The target is a putative helicase-like protein from Streptomyces, and the chain shown may be only one domain of it.

Target sequence: MEQSAAVPAGVPGLAKMTAFERGIAALAQYTTREGHAKVPRKHEENLHPAGGGDPVMVRLGVWLSNTKSRRTKLTSEQVTTLAGPGLDWA

Starting binder: DKKKEFKELIKELRRLIRRIASRAHSRRTRKRIRFFYRILKKFSSKDLKKKLIRLFLKIFKNYLSNQLKTIEKEKKKDKKEKKKEKK

This is the structural model for those sequences.
């Protein structure tokens, strides 16, 4: 069994993530820190790459608003993942 | 294989949440603990062991692990300070 000896301090694979994956990562970080999914429209969340480098800023509030507007075009996996922390429209 | 890995991730998250709950008792932490259990219930009842859910849960685990380490470090420091004050 290949065992990863290091637990990443930041977000692994951040540079290769799609925009949706970065939104999910930012949402997970925010909701875990805050204990709720009520993200202000203007909120920005920083993701720190595991290997180092500059943080990636995600406009999480705007991203959630845009994702809500397109919710009928989301896959069932995307909707299910967004519903986990309790977004009321997911 | 992936199903087993997902089950282990859920078990690890439950352990972390229990440890945080036993060591930190603020109103904010109690609210966060209830929220964490709600997330786990929602994801562990799904038949979807998908990449996005795993991404979410791994970031969740990372944050909880770091929070637990901070809590335990502060408790150890507080013990040493109280022992010093009794000289």
């Amino acid at each position: 069994m290949e065992q990863s000896a290091a637990v990443p301090a930041g977000v692994p694979g951040l540079a290769k993530m799609t925009a949706f994956e970065r939104g999910i990562a930012a949402l997970a970080q925010y909701t875990t820190r805050e204990g709720h999914a009520k993200v202000p429209r203007k909120h920005e969340e920083n993701l720190h790459p595991a290997g180092g480098g500059d943080p990636v800023m995600v406009r999480l509030g705007v991203w959630l608003s845009n994702t809500k507007s397109r919710r009928t075009k989301l896959t069932s996996e995307q909707v299910t993942t967004l519903a986990g922390p309790g977004l009321d429209w997911a | 294989d992936k199903k087993k890995e997902f089950k282990e991730l859920i078990k690890e998250l439950r352990r972390l949440i229990r440890r945080i709950a036993s060591r930190a008792h603020s109103r904010r932490t109690r609210k966060r603990i209830r929220f964490f259990y709600r997330i786990l219930k929602k994801f562990s009842s799904k038949d979807l062991k998908k990449k996005l859910i795993r991404l979410f849960l791994k970031i969740f685990k990372n944050y909880l692990s770091n929070q637990l380490k901070t809590i335990e470090k502060e408790k150890k420091k507080d013990k040493k300070e109280k022992k010093k004050e009794k000289k």

Every structure and every effect on binding described here was computed, not measured, and is best read as a reasonable guess.

The starting design served as the first reference, and the first variant set against it was K51R + F56L. It was probably a worse binder, by a wide margin, and neither edit was kept. Both residues lie on the binder's fourth helix. In the reference, K51 formed a salt bridge with the target's E21, and its backbone hydrogen-bonded to the target's E77. R51 kept both contacts, as its positive charge would allow. F56 had been set among the target's I24, L27, A28, T81 and P85, whereas L56 reached only I24, T81 and P85. The likelier weakness was therefore the loss of a broad aromatic ring from a largely nonpolar site, though the paired edits leave this unproven.

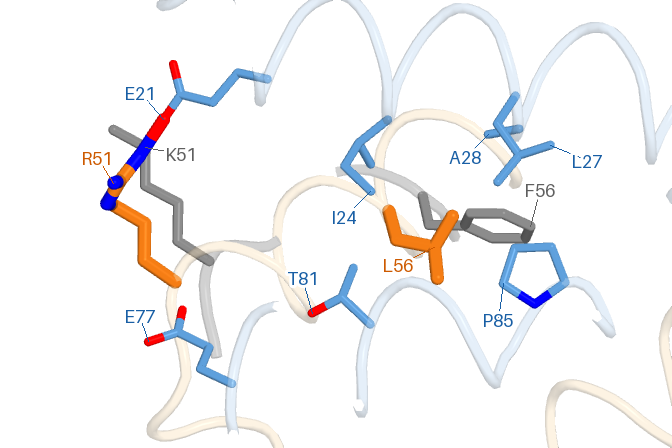
Close-up of K51R + F56L, with the old side chains in gray, the new ones in orange and the target's residues, among them E21, I24, A28, E77 and P85, in blue. These views use one predicted model apiece and draw its polar contacts as dashes; the text follows the consensus of the predictions, so the two can differ.

The next variant was R28K + F43Q. Binding to the target was predicted to be much reduced, and the reference stayed as it was. R28, on the binder's second helix, had used its side chain to hydrogen-bond to the backbone of the target's R33. F43, in the loop that follows, had rested against the target's T81 and G84. The variant had no dependable placement on the target, so its new contacts cannot be read. K28 kept the positive charge but Q43 replaced an aromatic ring with a polar chain, which may have suited the loop's contact less well. The two effects were not separated.

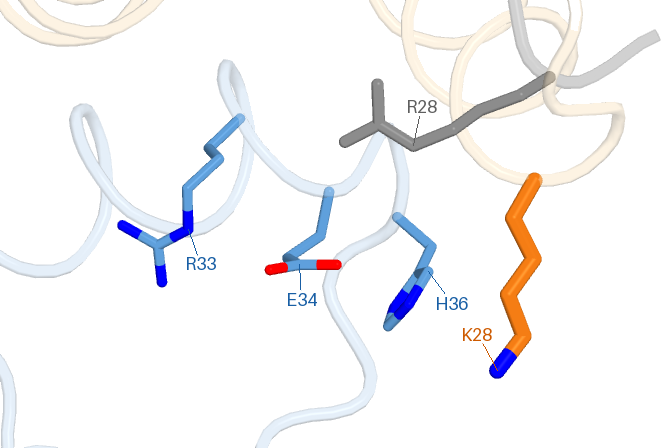
Close-up of R28K, with the variant laid onto the earlier design's pose and the target's R33, E34 and H36 drawn.

For K46Y + I53L, the predicted outcome was no real change in binding to the target. Neither edit was adopted. K46, on the third helix, had touched the target's T80, and Y46 did the same. I53, on the fourth helix, had lain against the target's T81; L53 kept that neighbor and added T80. Isoleucine and leucine are both nonpolar and of equal size, which fits the even result at position 53. At position 46, the contact was small before and after, and the predicted binding did not appear to depend on its being made by a lysine.

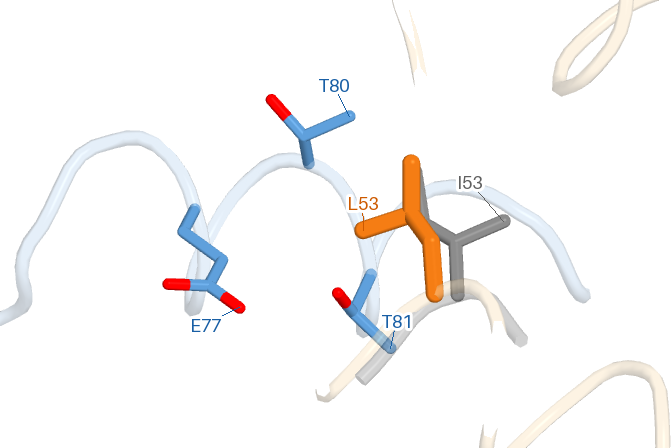
Close-up of I53L, with the target's E77, T80 and T81 drawn.

K50Y + F56L brought a probable impairment on this target, and a large one. The reference was unchanged. K50, in the loop before the fourth helix, had met the target's E77; Y50 met both E77 and T80. L56 still touched the target's I24, A28, T81 and P85 but no longer reached L27. Elsewhere, N62 gained a side-chain hydrogen bond to the backbone of the target's G10, while I59 lost its contact with Q29. This was the second large predicted loss to include F56L, each time with a different partner. That makes the smaller, non-aromatic side chain a reasonable suspect, without isolating it.

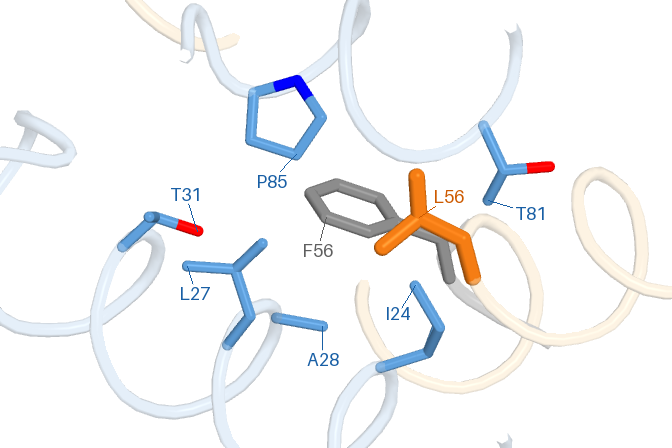
Close-up of F56L, with the target's I24, L27, A28, T31, T81 and P85 drawn.

Under the I53F + F56K variant, interaction with the target was expected to be strongly disfavoured, and both edits were dropped. F53 had only a marginal contact with the target's T81, which I53 had met more fully. K56 hydrogen-bonded through its side chain to the backbone of the target's T81 and P85 and lay along L87, but the contacts of F56 with I24, L27 and A28 were gone. The binder also shifted on the target, and the hydrogen bonds from R28 and R32 to the backbone of the target's R33 and T32 were lost. A charged lysine was probably a poor substitute for an aromatic ring beside these nonpolar side chains, even with new hydrogen bonds.

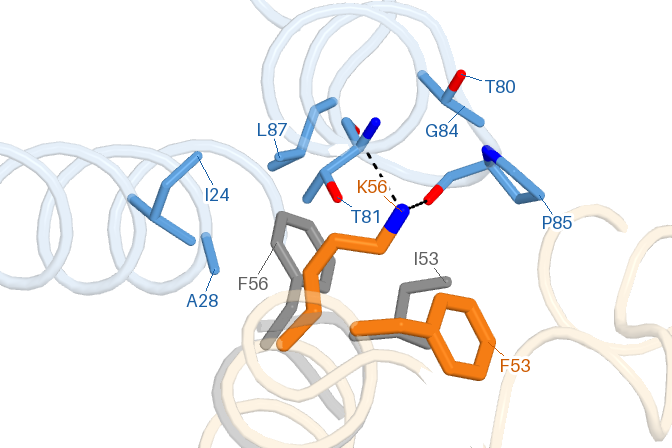
Close-up of I53F + F56K, with target residues including I24, A28, T81, P85 and L87 drawn.

The R32Y + K46Y variant was set against the reference, and its binding to the target was predicted to be far inferior. The reference again stood. R32, on the second helix, had hydrogen-bonded through its side chain to the backbone of the target's T32 and R33 and had lain against G35. No trustworthy placement emerged for the variant, so nothing can be said of its contacts. Since K46Y had already appeared in a variant with no predicted cost, R32Y was the likelier source of the loss. Tyrosine lacks arginine's positive charge, which may have mattered here.

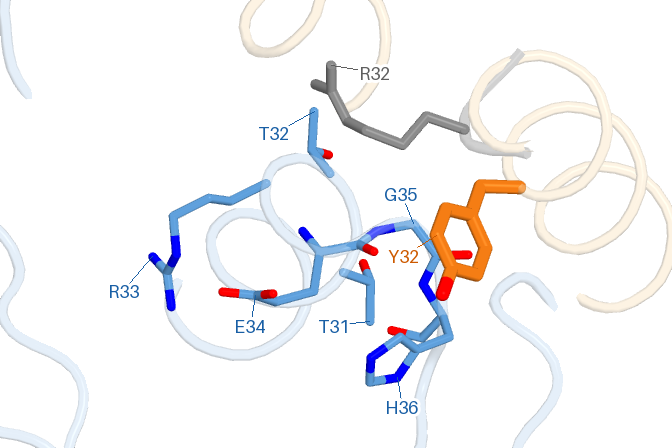
Close-up of R32Y, with the variant laid onto the earlier design's pose and the target's T31, T32, R33, E34, G35 and H36 drawn.

K51E + N62D was probably a much worse binder, and neither edit was carried forward. On the fourth helix, K51 had paired its positive charge with the target's negatively charged E21 and had hydrogen-bonded through its backbone to E77. E51 held no lasting contact with the target. N62, farther along the same helix, had been only at the fringe of the target's G10; D62 was equally marginal, now near L74, after the whole binder had moved. Placing a negative charge where the salt bridge with E21 had been would be expected to cause repulsion, the most direct explanation available, though N62D was not tested apart from it.

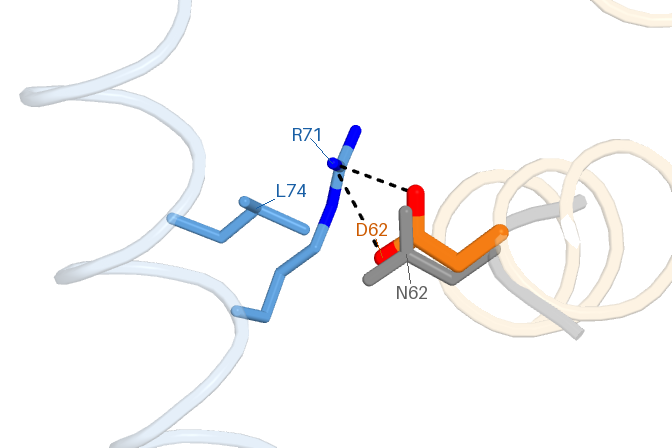
Close-up of N62D, with the old binder laid onto the new pose and the target's R71 and L74 drawn.

After K42E + F43L, binding to the target was predicted to be unchanged, and the reference was kept. K42, near the end of the second helix, had rested on the target's G84; E42 made only slight contact with A83 and G84. In the adjoining loop, L43 held the same two neighbors as F43, the target's T81 and G84. A nonpolar side chain thus appeared to be enough at position 43 in this setting. R28 lost its hydrogen bond to the backbone of the target's R33, and R32 its contact with G35, yet neither absence came with a predicted penalty overall.

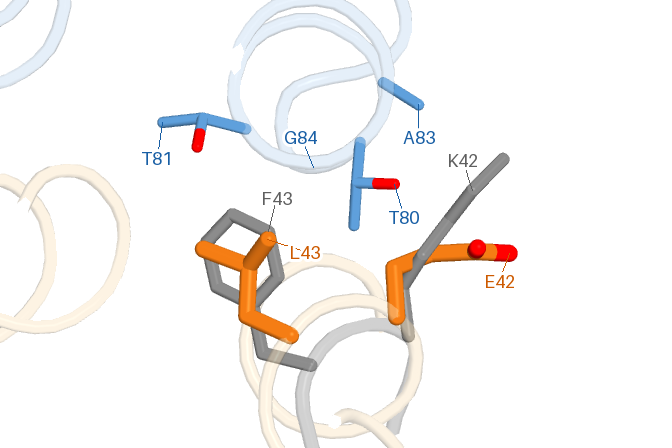
Close-up of K42E + F43L, with the target's T80, T81, A83 and G84 drawn.

With F35Y + L52F, the outcome was a predicted gain in binding to the target. Both edits were carried forward, and this variant became the new reference. F35, on the second helix, had lain against the target's T31, G35, H36 and P85. Y35 kept all four and added a side-chain hydrogen bond to the backbone of P85. L52, on the fourth helix, had touched the target's F20, E77, Q78 and T81; F52 kept these, along with the backbone hydrogen bond to E77, and added E21. A polar group on one ring and a larger nonpolar surface from the other may both have helped, but their shares cannot be divided.

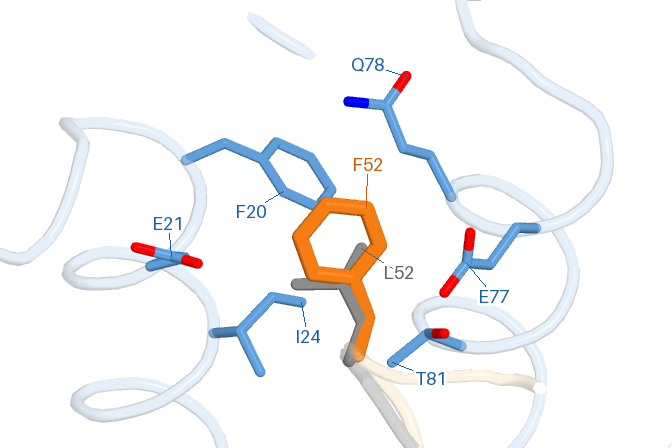
Close-up of L52F, with the target's F20, E21, I24, E77, Q78 and T81 drawn.

Y35R + F52V, tried on that new reference, was a probable impairment on the target, and a severe one. Neither edit was adopted. R35 touched only the target's G35, where its side chain also hydrogen-bonded to the backbone, so the contacts of Y35 with T31, H36 and P85 were lost. V52 still met the target's F20, E77 and T81 and gained I24, but it gave up E21, Q78 and the backbone hydrogen bond to E77. Both edits removed an aromatic ring, and the reduced contact at both positions is consistent with the predicted loss.

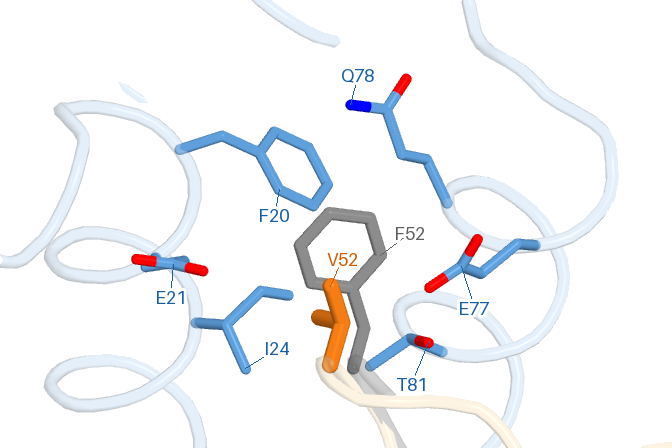
Close-up of F52V, with the target's F20, E21, I24, E77, Q78 and T81 drawn.

Under the F43V + I59M variant, interaction with the target was expected to be heavily disfavoured, and the reference did not change. V43 held no steady contact, where F43 had lain against the target's T81 and G84; valine is much the smaller side chain and may simply have fallen short. On the fourth helix, I59 had touched the target's V11, A25, A28 and Q29, and M59 kept all but Q29. R28 gained a salt bridge with the target's E34, but Y35 lost its contact with P85. The contacts changed more at position 43 than at 59, though that does not settle which edit did the harm.

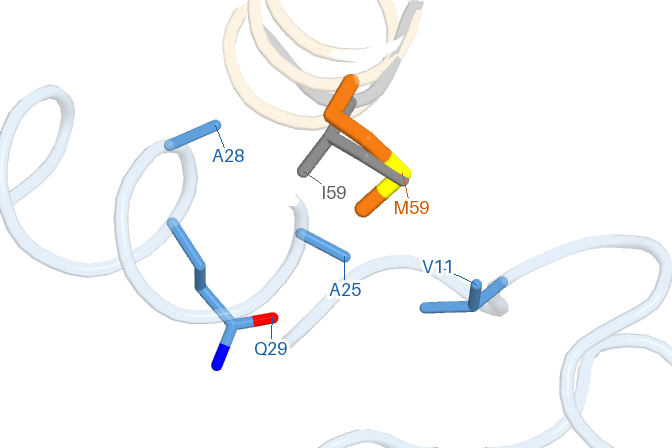
Close-up of I59M, with the target's V11, A25, A28 and Q29 drawn.

The L55I + Y63T variant was set against the reference, and its binding to the target was predicted to be superior. Both edits were carried forward, making it the new reference. Both positions are on the fourth helix. L55 had touched the target's E21 and I24; I55 kept them and added A25. Y63 had met the target's T32 and R33, while the smaller T63 met T32 alone. R28 gained a salt bridge with the target's E34, and R32 gained contacts with E34 and G35. Isoleucine is as nonpolar as leucine, so it suited the site equally well in character, but the contacts do not show which edit accounted for the gain.

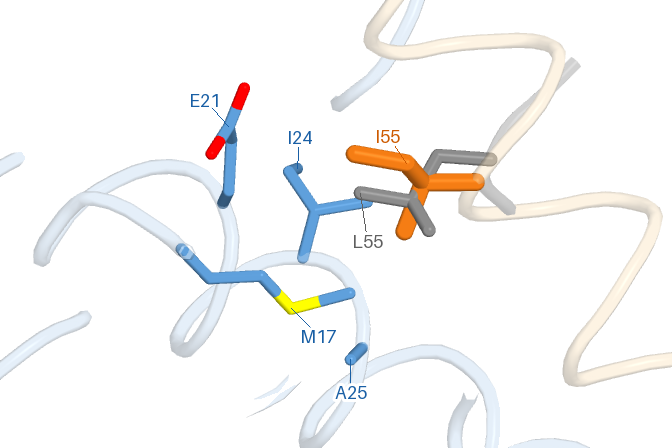
Close-up of L55I, with the target's M17, E21, I24 and A25 drawn.

I39V + F52L was probably a far worse binder than this reference, and it was set aside. I39, on the second helix, had only grazed the target's G84 and P85. F52 had been much more engaged, lying against the target's F20, E21, E77, Q78 and T81 with its backbone hydrogen-bonded to E77. The variant could not be placed on the target with any confidence, so its contacts offer no explanation. The loss of aromatic surface at position 52 is a plausible cause, although leucine had occupied that position in the starting design.

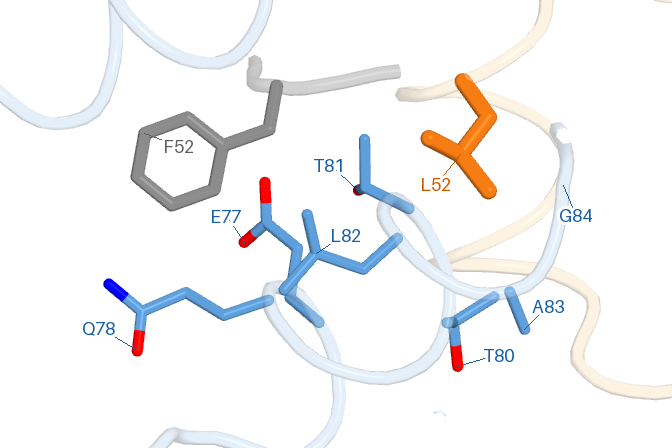
Close-up of F52L, with the variant laid onto the earlier design's pose and target residues including E77, Q78, T81 and G84 drawn.

After I39V + K51R, binding to the target was predicted to be unchanged, and the reference remained in place. V39 kept a slight contact with the target's G84, much as I39 had. R51 retained the salt bridge with the target's E21 and the backbone hydrogen bond to E77, as a residue of the same charge might. The result also bears on two earlier pairs. I39V now seemed a less likely cause of the loss seen with F52L, and K51R a less likely cause of the loss seen with F56L.

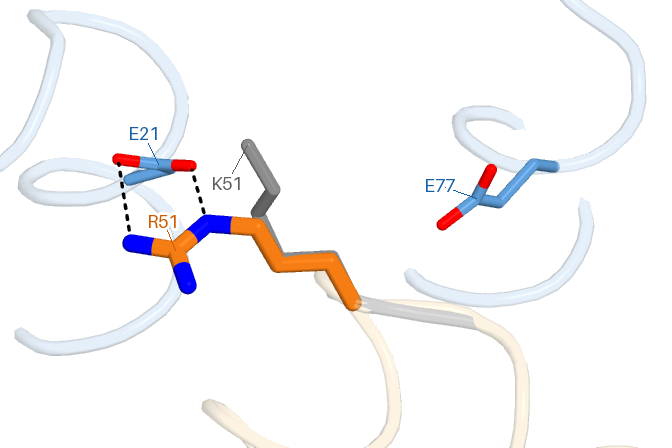
Close-up of K51R, with the target's E21 and E77 drawn.

For R32F + I53M, the predicted outcome was a large loss of binding to the target, and neither edit was kept. R32 had hydrogen-bonded through its side chain to the backbone of the target's R33 and had lain against E34 and G35. F32 touched R33 only. M53 still met the target's T81, as I53 had. The visible damage was thus at position 32, where an uncharged ring could not replace arginine's hydrogen bond or its favorable charge near the acidic E34.

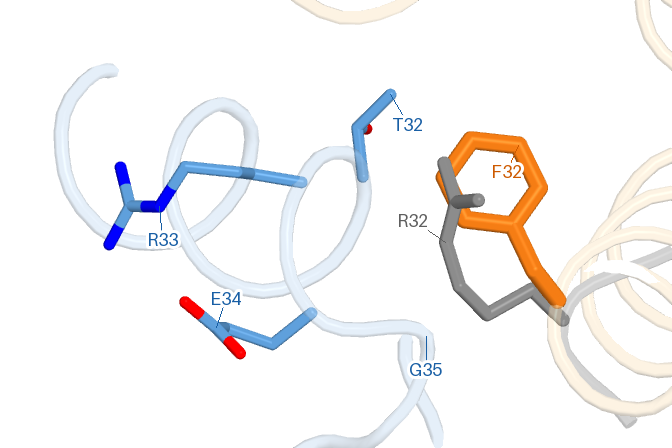
Close-up of R32F, with the target's T32, R33, E34 and G35 drawn.

Y35L + F43L was a probable and large impairment on the target, so the reference stood. Y35 had lain against the target's T31, G35, H36 and P85 and had hydrogen-bonded through its side chain to the backbone of P85. F43 had touched G84. No reliable placement was available for the variant. Leucine has neither the ring nor the hydroxyl of tyrosine, which may explain much of the loss, particularly as F43L had earlier appeared without a predicted cost, albeit in a different reference.

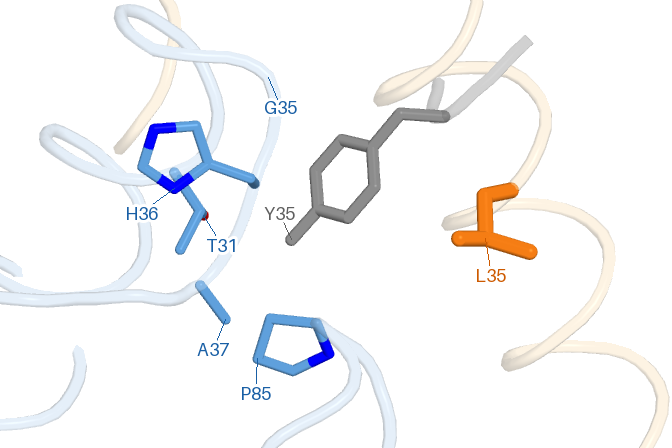
Close-up of Y35L, with the variant laid onto the earlier design's pose and the target's T31, G35, H36, A37 and P85 drawn.

Under the R32K + I59A variant, interaction with the target was expected to be essentially unaffected, and neither edit was adopted. K32 kept the side-chain hydrogen bond to the backbone of the target's R33 but lost contact with E34 and G35. A59 touched only the target's A25, where I59 had also met V11, A28 and Q29. A positive charge at position 32 may therefore matter more than arginine itself. The small cost of trimming position 59 is harder to explain, although F43 and K46 regained contacts with the target's T81 and T80.

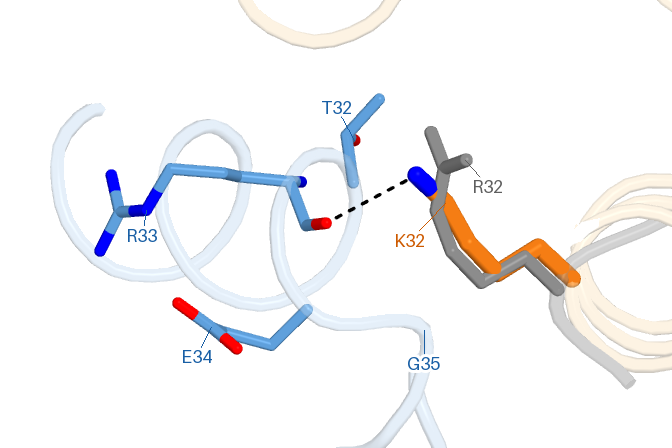
Close-up of R32K, with the target's T32, R33, E34 and G35 drawn.

The I55K + I59W variant was set against the reference, and its binding to the target was predicted to be far inferior. It was not carried forward. I55 had lain against the target's E21, I24 and A25, and I59 against V11, A25, A28 and Q29. The variant found no settled placement, so the new contacts are unknown. A charged lysine beside I24 and A25, and a much bulkier ring at position 59, could each have been unwelcome; the pair does not say which mattered more.

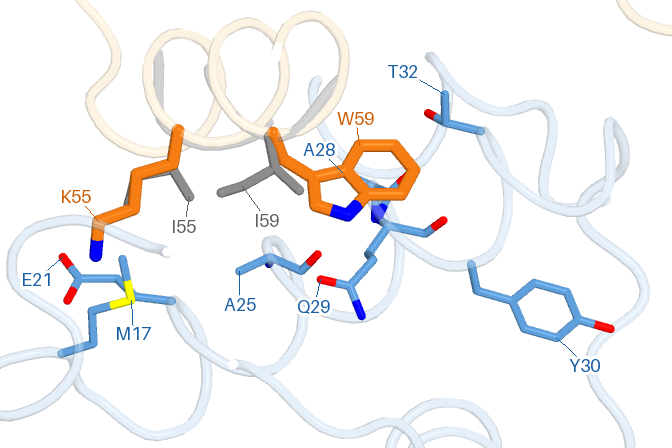
Close-up of I55K + I59W, with the variant laid onto the earlier design's pose and target residues including M17, E21, A25, A28 and Q29 drawn.

The best design overall was therefore the starting binder with F35Y, L52F, L55I and Y63T, predicted to bind better than the start.

Final binder: DKKKEFKELIKELRRLIRRIASRAHSRRTRKRIRYFYRILKKFSSKDLKKKFIRIFLKIFKNTLSNQLKTIEKEKKKDKKEKKKEKK

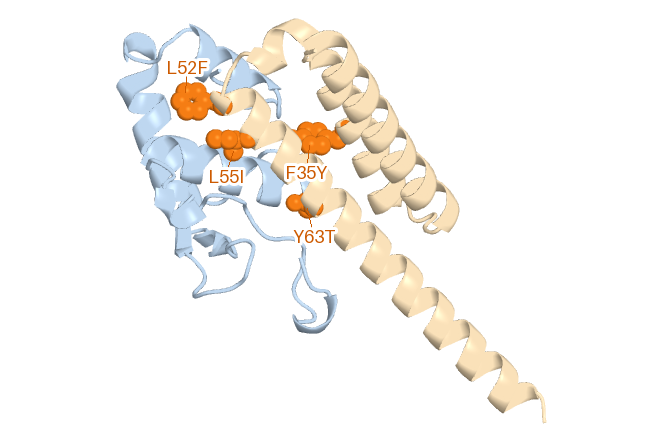
The whole final complex, with the target in pale blue, the binder in pale orange and the side chains that differ from the start shown as orange spheres.

The predictions favor a binder that presents aromatic side chains at three positions. At 56, phenylalanine serves the target's I24, A28 and P85, and every variant that replaced it fared much worse. At 52, phenylalanine covers F20, E21, E77, Q78 and T81; leucine was workable at the start, but returning to it later accompanied a large loss. At 35, tyrosine combines broad contact with a hydrogen bond to P85, and arginine and leucine both came with large losses. Positive charge is favored at 51, facing the target's E21, and at 32, near R33 and E34; lysine or arginine appeared acceptable at either, whereas glutamate at 51 and aromatic rings at 32 are best avoided. Position 55 calls for a nonpolar side chain, and lysine there is a doubtful choice. Position 59 tolerated alanine, while methionine and tryptophan appeared only in losing pairs. Position 43 accepted leucine once, but glutamine and valine are risky. Positions 39, 42 and 46 seem more forgiving. Because edits were made in pairs, these preferences remain inferences, strongest where a position gave the same answer with different partners.